# Mutating an antibody Fv against a DUF7718 protein

The target is a DUF7718 domain-containing protein from Chloroflexota: MKEQGQVLSIVVIQYEAFIEGKWRAIVRFDEAHGFFHRDVLSPSGEQKKIPQPAIDKNMALTDAITHIKQFWLTYRQNYEDRLHEK

The starting Fv, numbered sequentially along each chain: VH: QVQLQESGGGLVQPRGSLKLSCAASGFTFSSSKMNWVRQAPGKGLEWVARIDRKSDSYATYYADSVRDRFTISRDDSQSMLYLQMNNLKTEDTGIYYCVRRQSGNIFRYWGQGTTLTVSS VL: DIQLTQSPSSLAVSAGEKVTMNCKSSQNLLDPPFGEMSLAWYRQKPGQSPKLLIYWASKRASGVPDRFTGSGSGTDFTLTISSVQAEDLAVYYCKQRLDDTTFGGGTKLEIK

Computed backbone of the complex, before any changes:
Amino acid sequence: MKEQGQVLSIVVIQYEAFIEGKWRAIVRFDEAHGFFHRDVLSPSGEQKKIPQPAIDKNMALTDAITHIKQFWLTYRQNYEDRLHEK
Amino acid sequence: QVQLQESGGGLVQPRGSLKLSCAASGFTFSSSKMNWVRQAPGKGLEWVARIDRKSDSYATYYADSVRDRFTISRDDSQSMLYLQMNNLKTEDTGIYYCVRRQSGNIFRYWGQGTTLTVSS
Amino acid sequence: DIQLTQSPSSLAVSAGEKVTMNCKSSQNLLDPPFGEMSLAWYRQKPGQSPKLLIYWASKRASGVPDRFTGSGSGTDFTLTISSVQAEDLAVYYCKQRLDDTTFGGGTKLEIK
């Protein structure tokens, strides 16, 4: 009842790719750890957490989806770079 | 350890052709994006070309100064990078470096270079 | 096409002095997917291949001494050497990575 057309919460928005025989999580947007952020994931399990603006939830959801649509290839290529990097 | 060794440089007349090679070892060549960078005598560094890995369909990219004259290629089974150079000009004179790109588009590993001289 | 302009083109200082050199980009070098400034610094000693010093504007590469500091954001970037040593005789190049790679024209550092 509170808000037609507003996002009430964001659980997780995650881009995954099939790389070398398995699905791998590449980048994730969520509110874990008490703030909205995106995590750039690596094959080693390391994560780079990048804070996202704490603005209205509808904009945060739209921005996350737009960001993934714009950069998914760049994210996948970076993950692949690191998969075999010495 | 990562090693890159260029070869095939020499003296060529203008409008001539030459093919450079780079032998790679110490890393998974087929998973790497590879570059050529050149340096004219007494001048700065100029990126020339990149070839992506197999999973990126071996996409190629060229500086405007060499587009349509140079062709970058690779042979993953032999861990070799190549640069075919056609219609050479005196301004193509310089040292040509084979460069392995790492994550973040960092040029961490460079060969020692091979020298091309274009002169009549 | 991103242009990088380095200044000064050359300078000479005494050992132990502080050196600052600049790199200016025609475009903002923020890399939105990774939140990093896409600017690196390379050193080329006489007769040698270039060597990476700084990436992401401010991160030192492995084995690079503390006297090398990268800073800046957006379009303006600085490499500082806090106490120059004789082995720092070299040409220093900035490089961006948002598109095809572009290098700056270089700054030649001489030691008096």

All structures and binding outcomes here are computed predictions, not measurements.

## Heavy Arg53Lys+Gln102Arg

Heavy Arg53 forms salt bridges with target Glu80 and Asp81 and hydrogen-bonds to the Gln77 backbone; heavy Gln102 hydrogen-bonds to target Glu85. The mutant is predicted to bind more loosely than the starting design, which remains our reference.

Heavy Arg102 pairs with target Glu85, but heavy Lys53 keeps only the Asp81 bridge, and neighboring hydrogen bonds disappear. Lysine may be unable to sustain the network around arginine's broad tip.

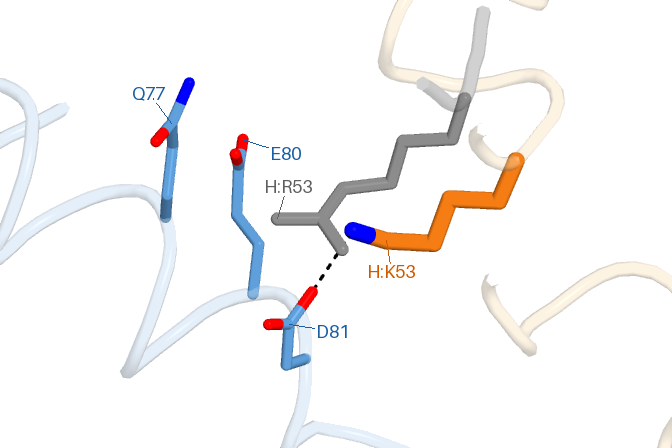
Heavy Arg53Lys (old side chain gray, new orange) near target Gln77, Glu80 and Asp81 (blue). The close-ups each come from a single predicted structure, whose polar contacts are dashed; the text counts only contacts that most of the models share.

## Heavy Lys33Ile+Asp56Ser

Both original residues hydrogen-bond to target Gln77, and heavy Asp56 lies near the like-charged target Glu80. The mutations boost predicted affinity, making this mutant the reference.

Heavy Ser56 keeps its bond and Ile33 only grazes the target, while heavy Arg50 and Asp52 gain bonds to target Gln77. Removing the lysine may let these neighbors engage, though neither mutation is tested alone.

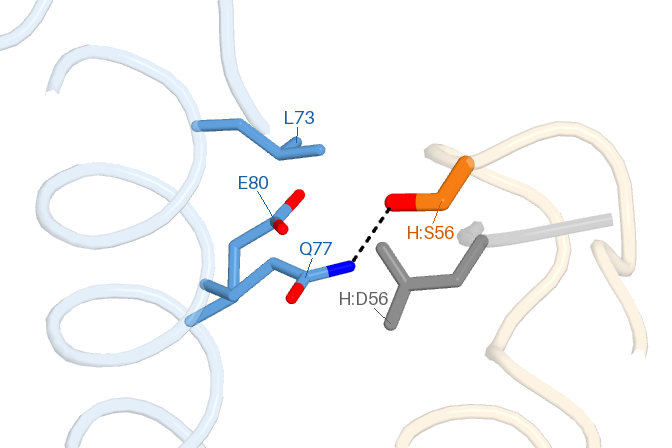
Heavy Asp56Ser near target Gln77 and Glu80.

## Heavy Ser31Tyr+Asp52Ser+Arg53Met+Ser103Leu

The original residues contact target His84, Gln77, Glu80/Asp81 and Arg82/Glu85, respectively. In the model, this combination appears to impair binding severely.

No reliable pose emerges, but losing salt bridges and hydrogen bonds across such a polar surface is a plausible cause.

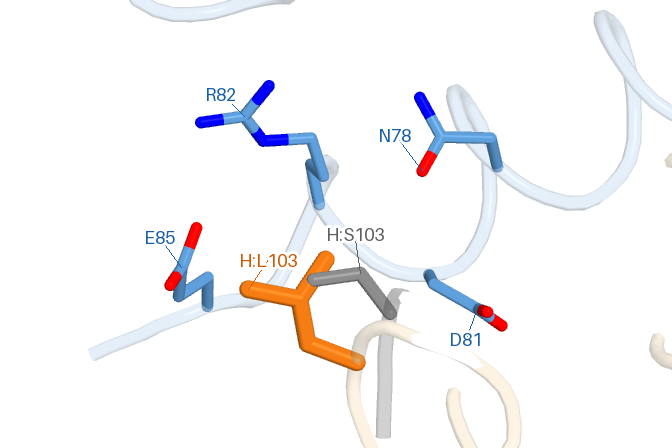
Heavy Ser103Leu near target Arg82 and Glu85.

## Heavy Arg100His+Ser103Asp

Heavy Arg100 hydrogen-bonds to the target's His84 backbone, and heavy Ser103 to target Glu85. With this pair under evaluation, the prediction is a looser binder than the reference.

Heavy His100 makes no lasting contact. Heavy Asp103 pairs with target Arg82 but sits near Glu85, so repulsion and lost bonds probably outweigh the new bridge.

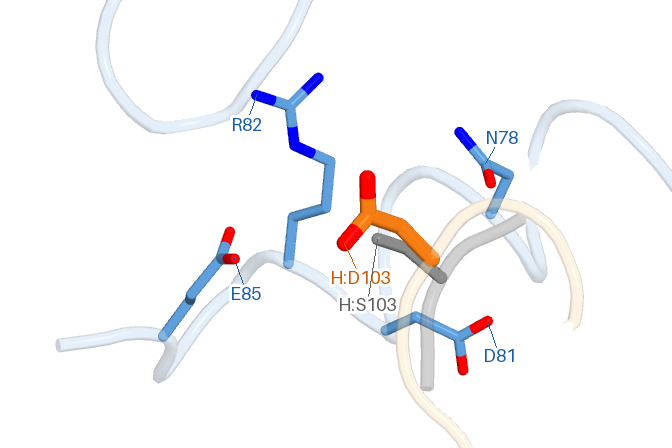
Heavy Ser103Asp near target Arg82 and Glu85.

## Heavy Ser31Arg+Arg101Val

Heavy Ser31 rests against target His84, and heavy Arg101 forms a salt bridge with target Asp81. Relative to the reference, predicted binding deteriorates sharply.

Heavy Arg31 bonds to target Glu20 and His84, but heavy Val101 disengages and heavy Gly104 releases target Asn78. A new salt bridge elsewhere apparently cannot replace the one to Asp81.

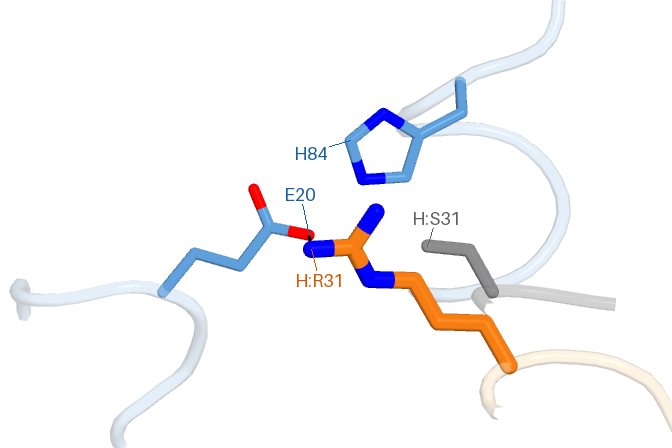
Heavy Ser31Arg near target Glu20 and His84.

## Heavy Ile33Phe+Ser103Arg+Gly104Ala + light Glu36Lys

Heavy Ile33 grazes target Gln77 and Asp81, heavy Ser103 and Gly104 bond to target Glu85 and Asn78, and light Glu36 pairs with target Lys48. The sequence containing these mutations is predicted to bind far more loosely.

Its placement is too uncertain to assign contacts. One suspect is light Lys36, which would turn attraction to target Lys48 into repulsion.

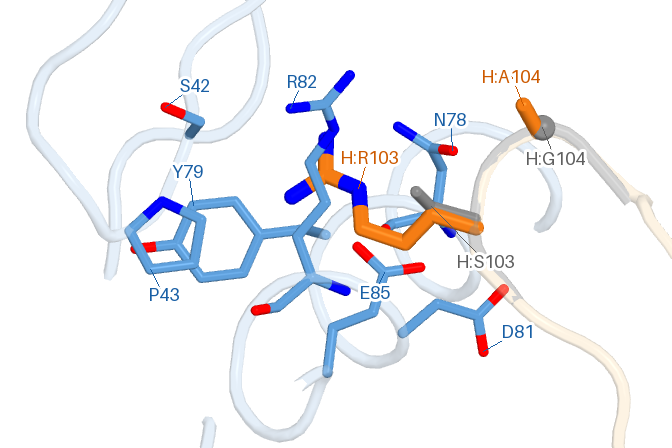
Heavy Ser103Arg+Gly104Ala, overlaid on the reference pose, near target Asn78, Arg82 and Glu85.

## Heavy Ser31Asn+Arg53Tyr+Ser55Asp + light Pro32Thr

Heavy Ser31 touches target His84, heavy Arg53 and Ser55 both engage target Glu80, and light Pro32 meets target Arg38 and Phe71. The mutations compromise predicted affinity.

Light Thr32 preserves its contacts and heavy Asn31 adds a hydrogen bond. However, heavy Tyr53 forfeits the salt bridges and heavy Asp55 faces target Glu80, suggesting a poor charge match with this acidic patch.

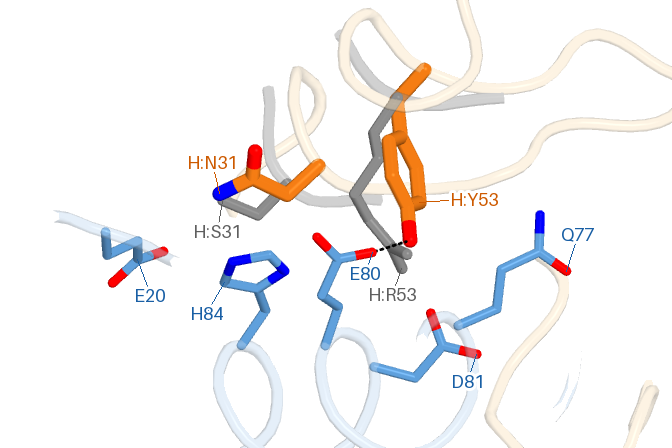
Heavy Ser31Asn+Arg53Tyr near target Glu80, Asp81 and His84.

## Heavy Arg101Lys+Ser103Arg + light Pro33Leu+Glu36Asp

Heavy Arg101 and Ser103 hold target Asp81 and Glu85; light Pro33 lies against target Phe71, Thr74 and Tyr75; light Glu36 pairs with target Lys48. These changes appear to weaken modelled binding greatly.

Without a trustworthy pose, contacts cannot explain why. Even the charge-preserving swaps alter side-chain reach, which could break salt bridges.

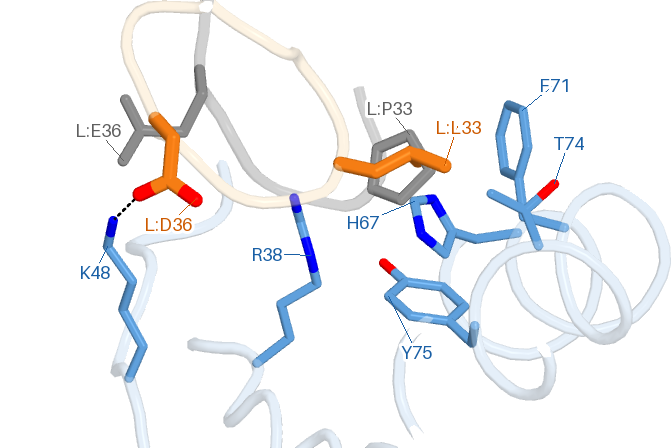
Light Pro33Leu+Glu36Asp near target Lys48, Phe71 and Tyr75.

## Heavy Gln102Ile + light Gly35Asn

Heavy Gln102 hydrogen-bonds to target Glu85, while light Gly35 merely brushes target Arg38 and Ile50. Evaluating this pair yields a tighter predicted binder, which becomes the reference.

Heavy Ile102 leans on target Glu85 without the hydrogen bond, and light Asn35 settles against target Ile50. Filling the space beside glycine may help, although the two contributions cannot be separated.

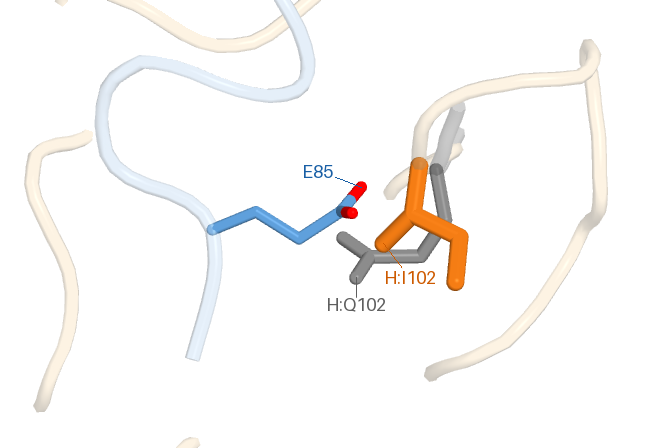
Heavy Gln102Ile near target Glu85.

## Heavy Ser103Tyr+Gly104Asp

Heavy Ser103 hydrogen-bonds to target Glu85, and the heavy Gly104 backbone to target Asn78. Predicted binding persists essentially unchanged, so the reference stays.

Heavy Tyr103 spreads over target Asp81, Arg82 and Glu85, while heavy Asp104 adds bonds to target Asn78 and Arg82. These gains may only offset serine's lost hydrogen bonds.

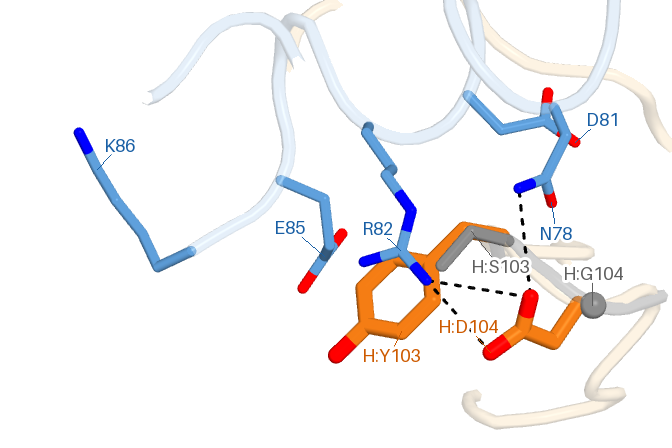
Heavy Ser103Tyr+Gly104Asp near target Asn78, Arg82 and Glu85.

## Light Pro33Gly+Phe34Leu

Together, light Pro33 and Phe34 cover target Val40, Phe71, Thr74, Tyr75 and Asn78. The sequence carrying both mutations is expected to bind much more loosely.

Light Gly33 hardly reaches the surface, and light Leu34 retains only target Asn78. The two rings probably supply both loop rigidity and a close fit to this largely hydrophobic patch.

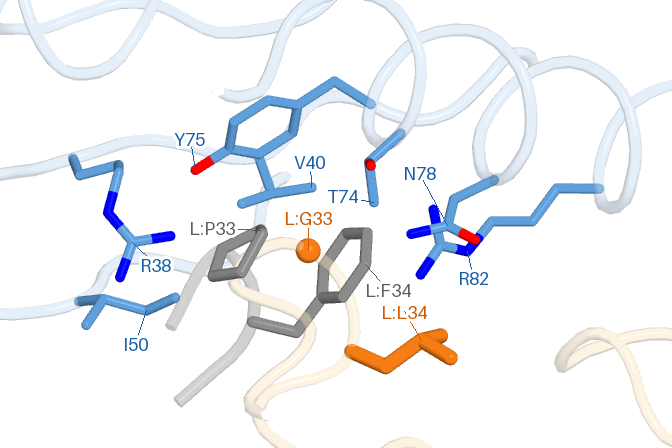
Light Pro33Gly+Phe34Leu near target Val40, Tyr75 and Asn78.

## Heavy Ser56Asp+Ile102Leu

Heavy Ser56 hydrogen-bonds to target Gln77, and heavy Ile102 touches target Glu85. The mutations largely spare predicted affinity and are not kept.

Both contacts survive. Heavy Asp56 again sits near target Glu80 without evident cost, hinting that its earlier removal mattered less than heavy Lys33Ile.

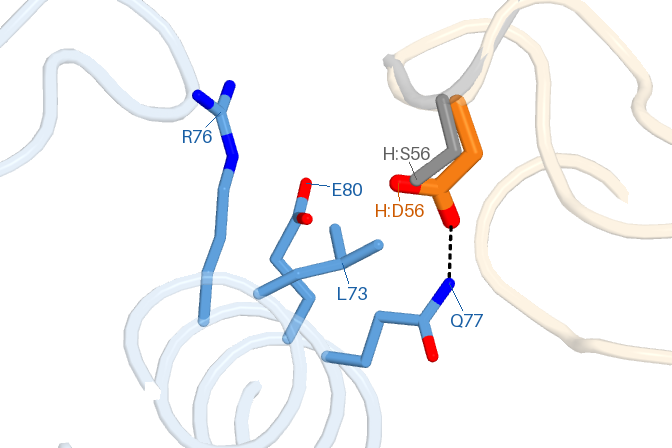
Heavy Ser56Asp near target Gln77 and Glu80.

## Heavy Ile102Glu + light Asp100Gly

Heavy Ile102 rests on target Glu85; light Asp100 has no stable target contact. The pair appears to have essentially no effect on computed binding, and the reference stands.

Heavy Glu102 still touches target Glu85 despite their like charges, and heavy Ser31 gains a bond to target His84. Heavy position 102 seems tolerant of varied chemistry.

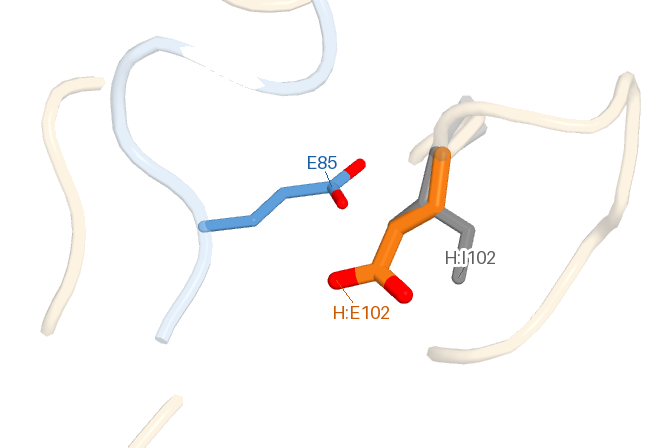
Heavy Ile102Glu near target Glu85.

## Heavy Asp52Phe+Ser103Tyr+Gly104Asp+Ile106Arg

Heavy Asp52, Ser103 and Gly104 hydrogen-bond to target Gln77, Glu85 and Asn78, respectively; heavy Ile106 makes no lasting contact. This combination gives a tighter predicted binder and becomes the reference.

Heavy Phe52 lies against target Gln77, heavy Tyr103 covers target Asp81, Arg82 and Glu85, and heavy Asp104 bonds to target Asn78. Heavy Arg53 also gains a bond to target Gln77. Because Ser103Tyr+Gly104Asp alone was neutral, the gain likely involves Phe52, an indirect effect of the noncontacting Arg106, or their interplay with that pair.

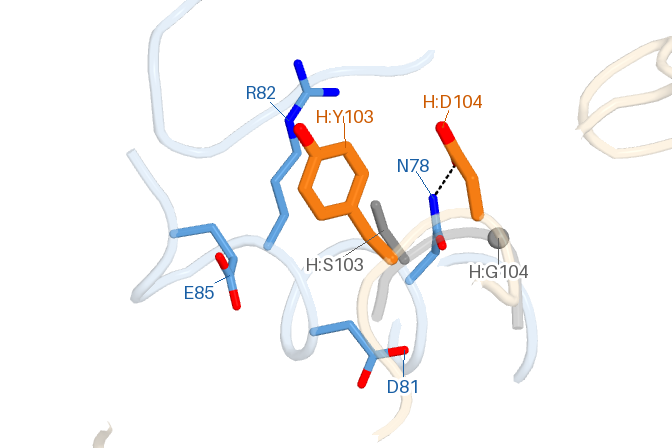
Heavy Ser103Tyr+Gly104Asp near target Asn78, Asp81, Arg82 and Glu85.

## Heavy Arg101Gln + light Pro33Tyr+Asn35Val+Glu36Tyr

Heavy Arg101 and light Glu36 pair with target Asp81 and Lys48; light Pro33 meets target Phe71 and Tyr75, and light Asn35 target Ile50. Against the reference, predicted binding deteriorates drastically.

The model finds no convincing arrangement. Removing both charges while crowding the proline's site is a possible explanation.

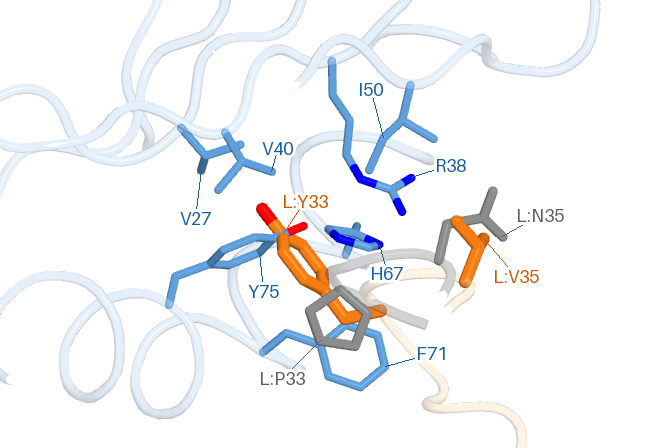
Light Pro33Tyr+Asn35Val, overlaid on the reference pose, near target Ile50, Phe71 and Tyr75.

## Heavy Arg101Leu+Ile102Asn

Heavy Arg101 bridges to target Asp81, and heavy Ile102 touches target Glu85. The sequence with these mutations is predicted to bind more loosely.

Heavy Asn102 adds a hydrogen bond to target Glu85, but heavy Leu101 loses its hold. Given the tolerance at 102, the missing salt bridge is the likelier cause.

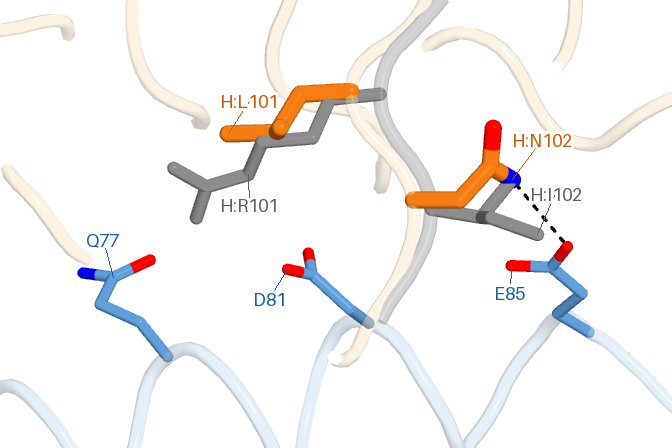
Heavy Arg101Leu+Ile102Asn near target Asp81 and Glu85.

## Heavy Arg53Lys + light Pro33Ala

Heavy Arg53 engages target Gln77, Glu80 and Asp81, while light Pro33 fits against target Phe71, Thr74 and Tyr75. The mutations compromise modelled affinity.

Heavy Lys53 keeps the salt bridges but loses the packing and the bond to target Gln77; light Ala33 loses target Thr74. Shape therefore seems to matter alongside charge.

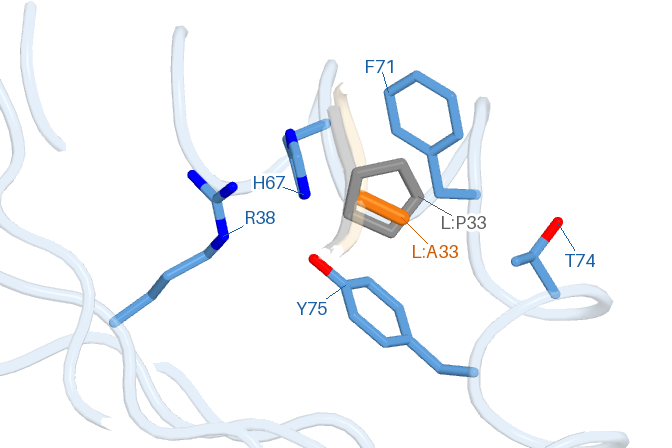
Light Pro33Ala near target Phe71, Thr74 and Tyr75.

## Heavy Ile33Leu + light Glu36Val

Heavy Ile33 skims target Gln77 and Asp81, and light Glu36 forms a salt bridge with target Lys48. The pair appears to impair predicted binding.

Heavy Leu33 remains marginal, while light Val36 scarcely meets target Lys48. The lost charge pair is the simplest explanation, though heavy Arg100 also loses its bridge to target Glu85.

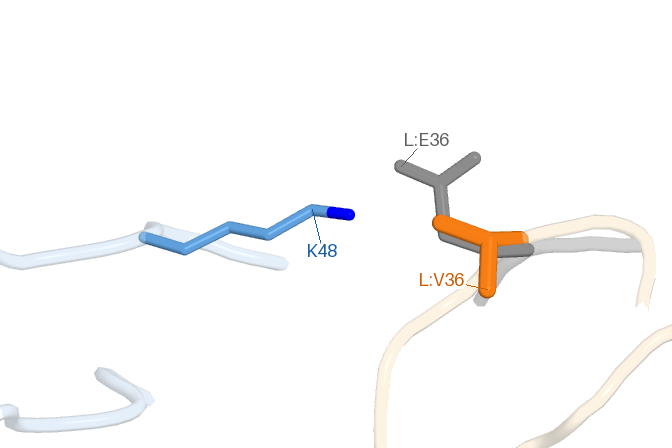
Light Glu36Val near target Lys48.

## What this target wants from a binder

The best design carries heavy Lys33Ile+Asp52Phe+Asp56Ser+Gln102Ile+Ser103Tyr+Gly104Asp+Ile106Arg + light Gly35Asn. It has a confidently modelled interface and is predicted to bind far better than the start.

Its sequence: VH: QVQLQESGGGLVQPRGSLKLSCAASGFTFSSSIMNWVRQAPGKGLEWVARIFRKSSSYATYYADSVRDRFTISRDDSQSMLYLQMNNLKTEDTGIYYCVRRIYDNRFRYWGQGTTLTVSS VL: DIQLTQSPSSLAVSAGEKVTMNCKSSQNLLDPPFNEMSLAWYRQKPGQSPKLLIYWASKRASGVPDRFTGSGSGTDFTLTISSVQAEDLAVYYCKQRLDDTTFGGGTKLEIK

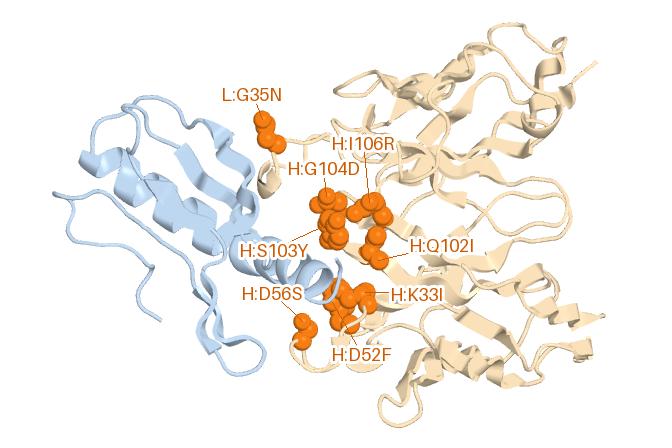
The final complex, with the target pale blue, the binder pale orange and mutated side chains as orange spheres.

The predictions favor arginine at heavy 53 and 101, facing the target's acidic Glu80 and Asp81, and glutamate at light 36, facing target Lys48. They also favor the rings of light Pro33 and Phe34 on the patch around target Phe71 and Tyr75. Every mutant altering one of these positions fares worse, though always with other mutations present.

Predicted gains come in combinations around these anchors: uncharged residues near target Gln77 (heavy Ile33 and Phe52), a side chain reaching target Ile50 (light Asn35), and heavy Tyr103 and Asp104 along the target helix, a pair that is neutral by itself. Heavy 56 and 102 look permissive.

The predictions argue against trading anchor salt bridges for contacts elsewhere, treating lysine as equivalent to arginine, or replacing the light-chain rings. They favor keeping the anchors and adding close packing around them.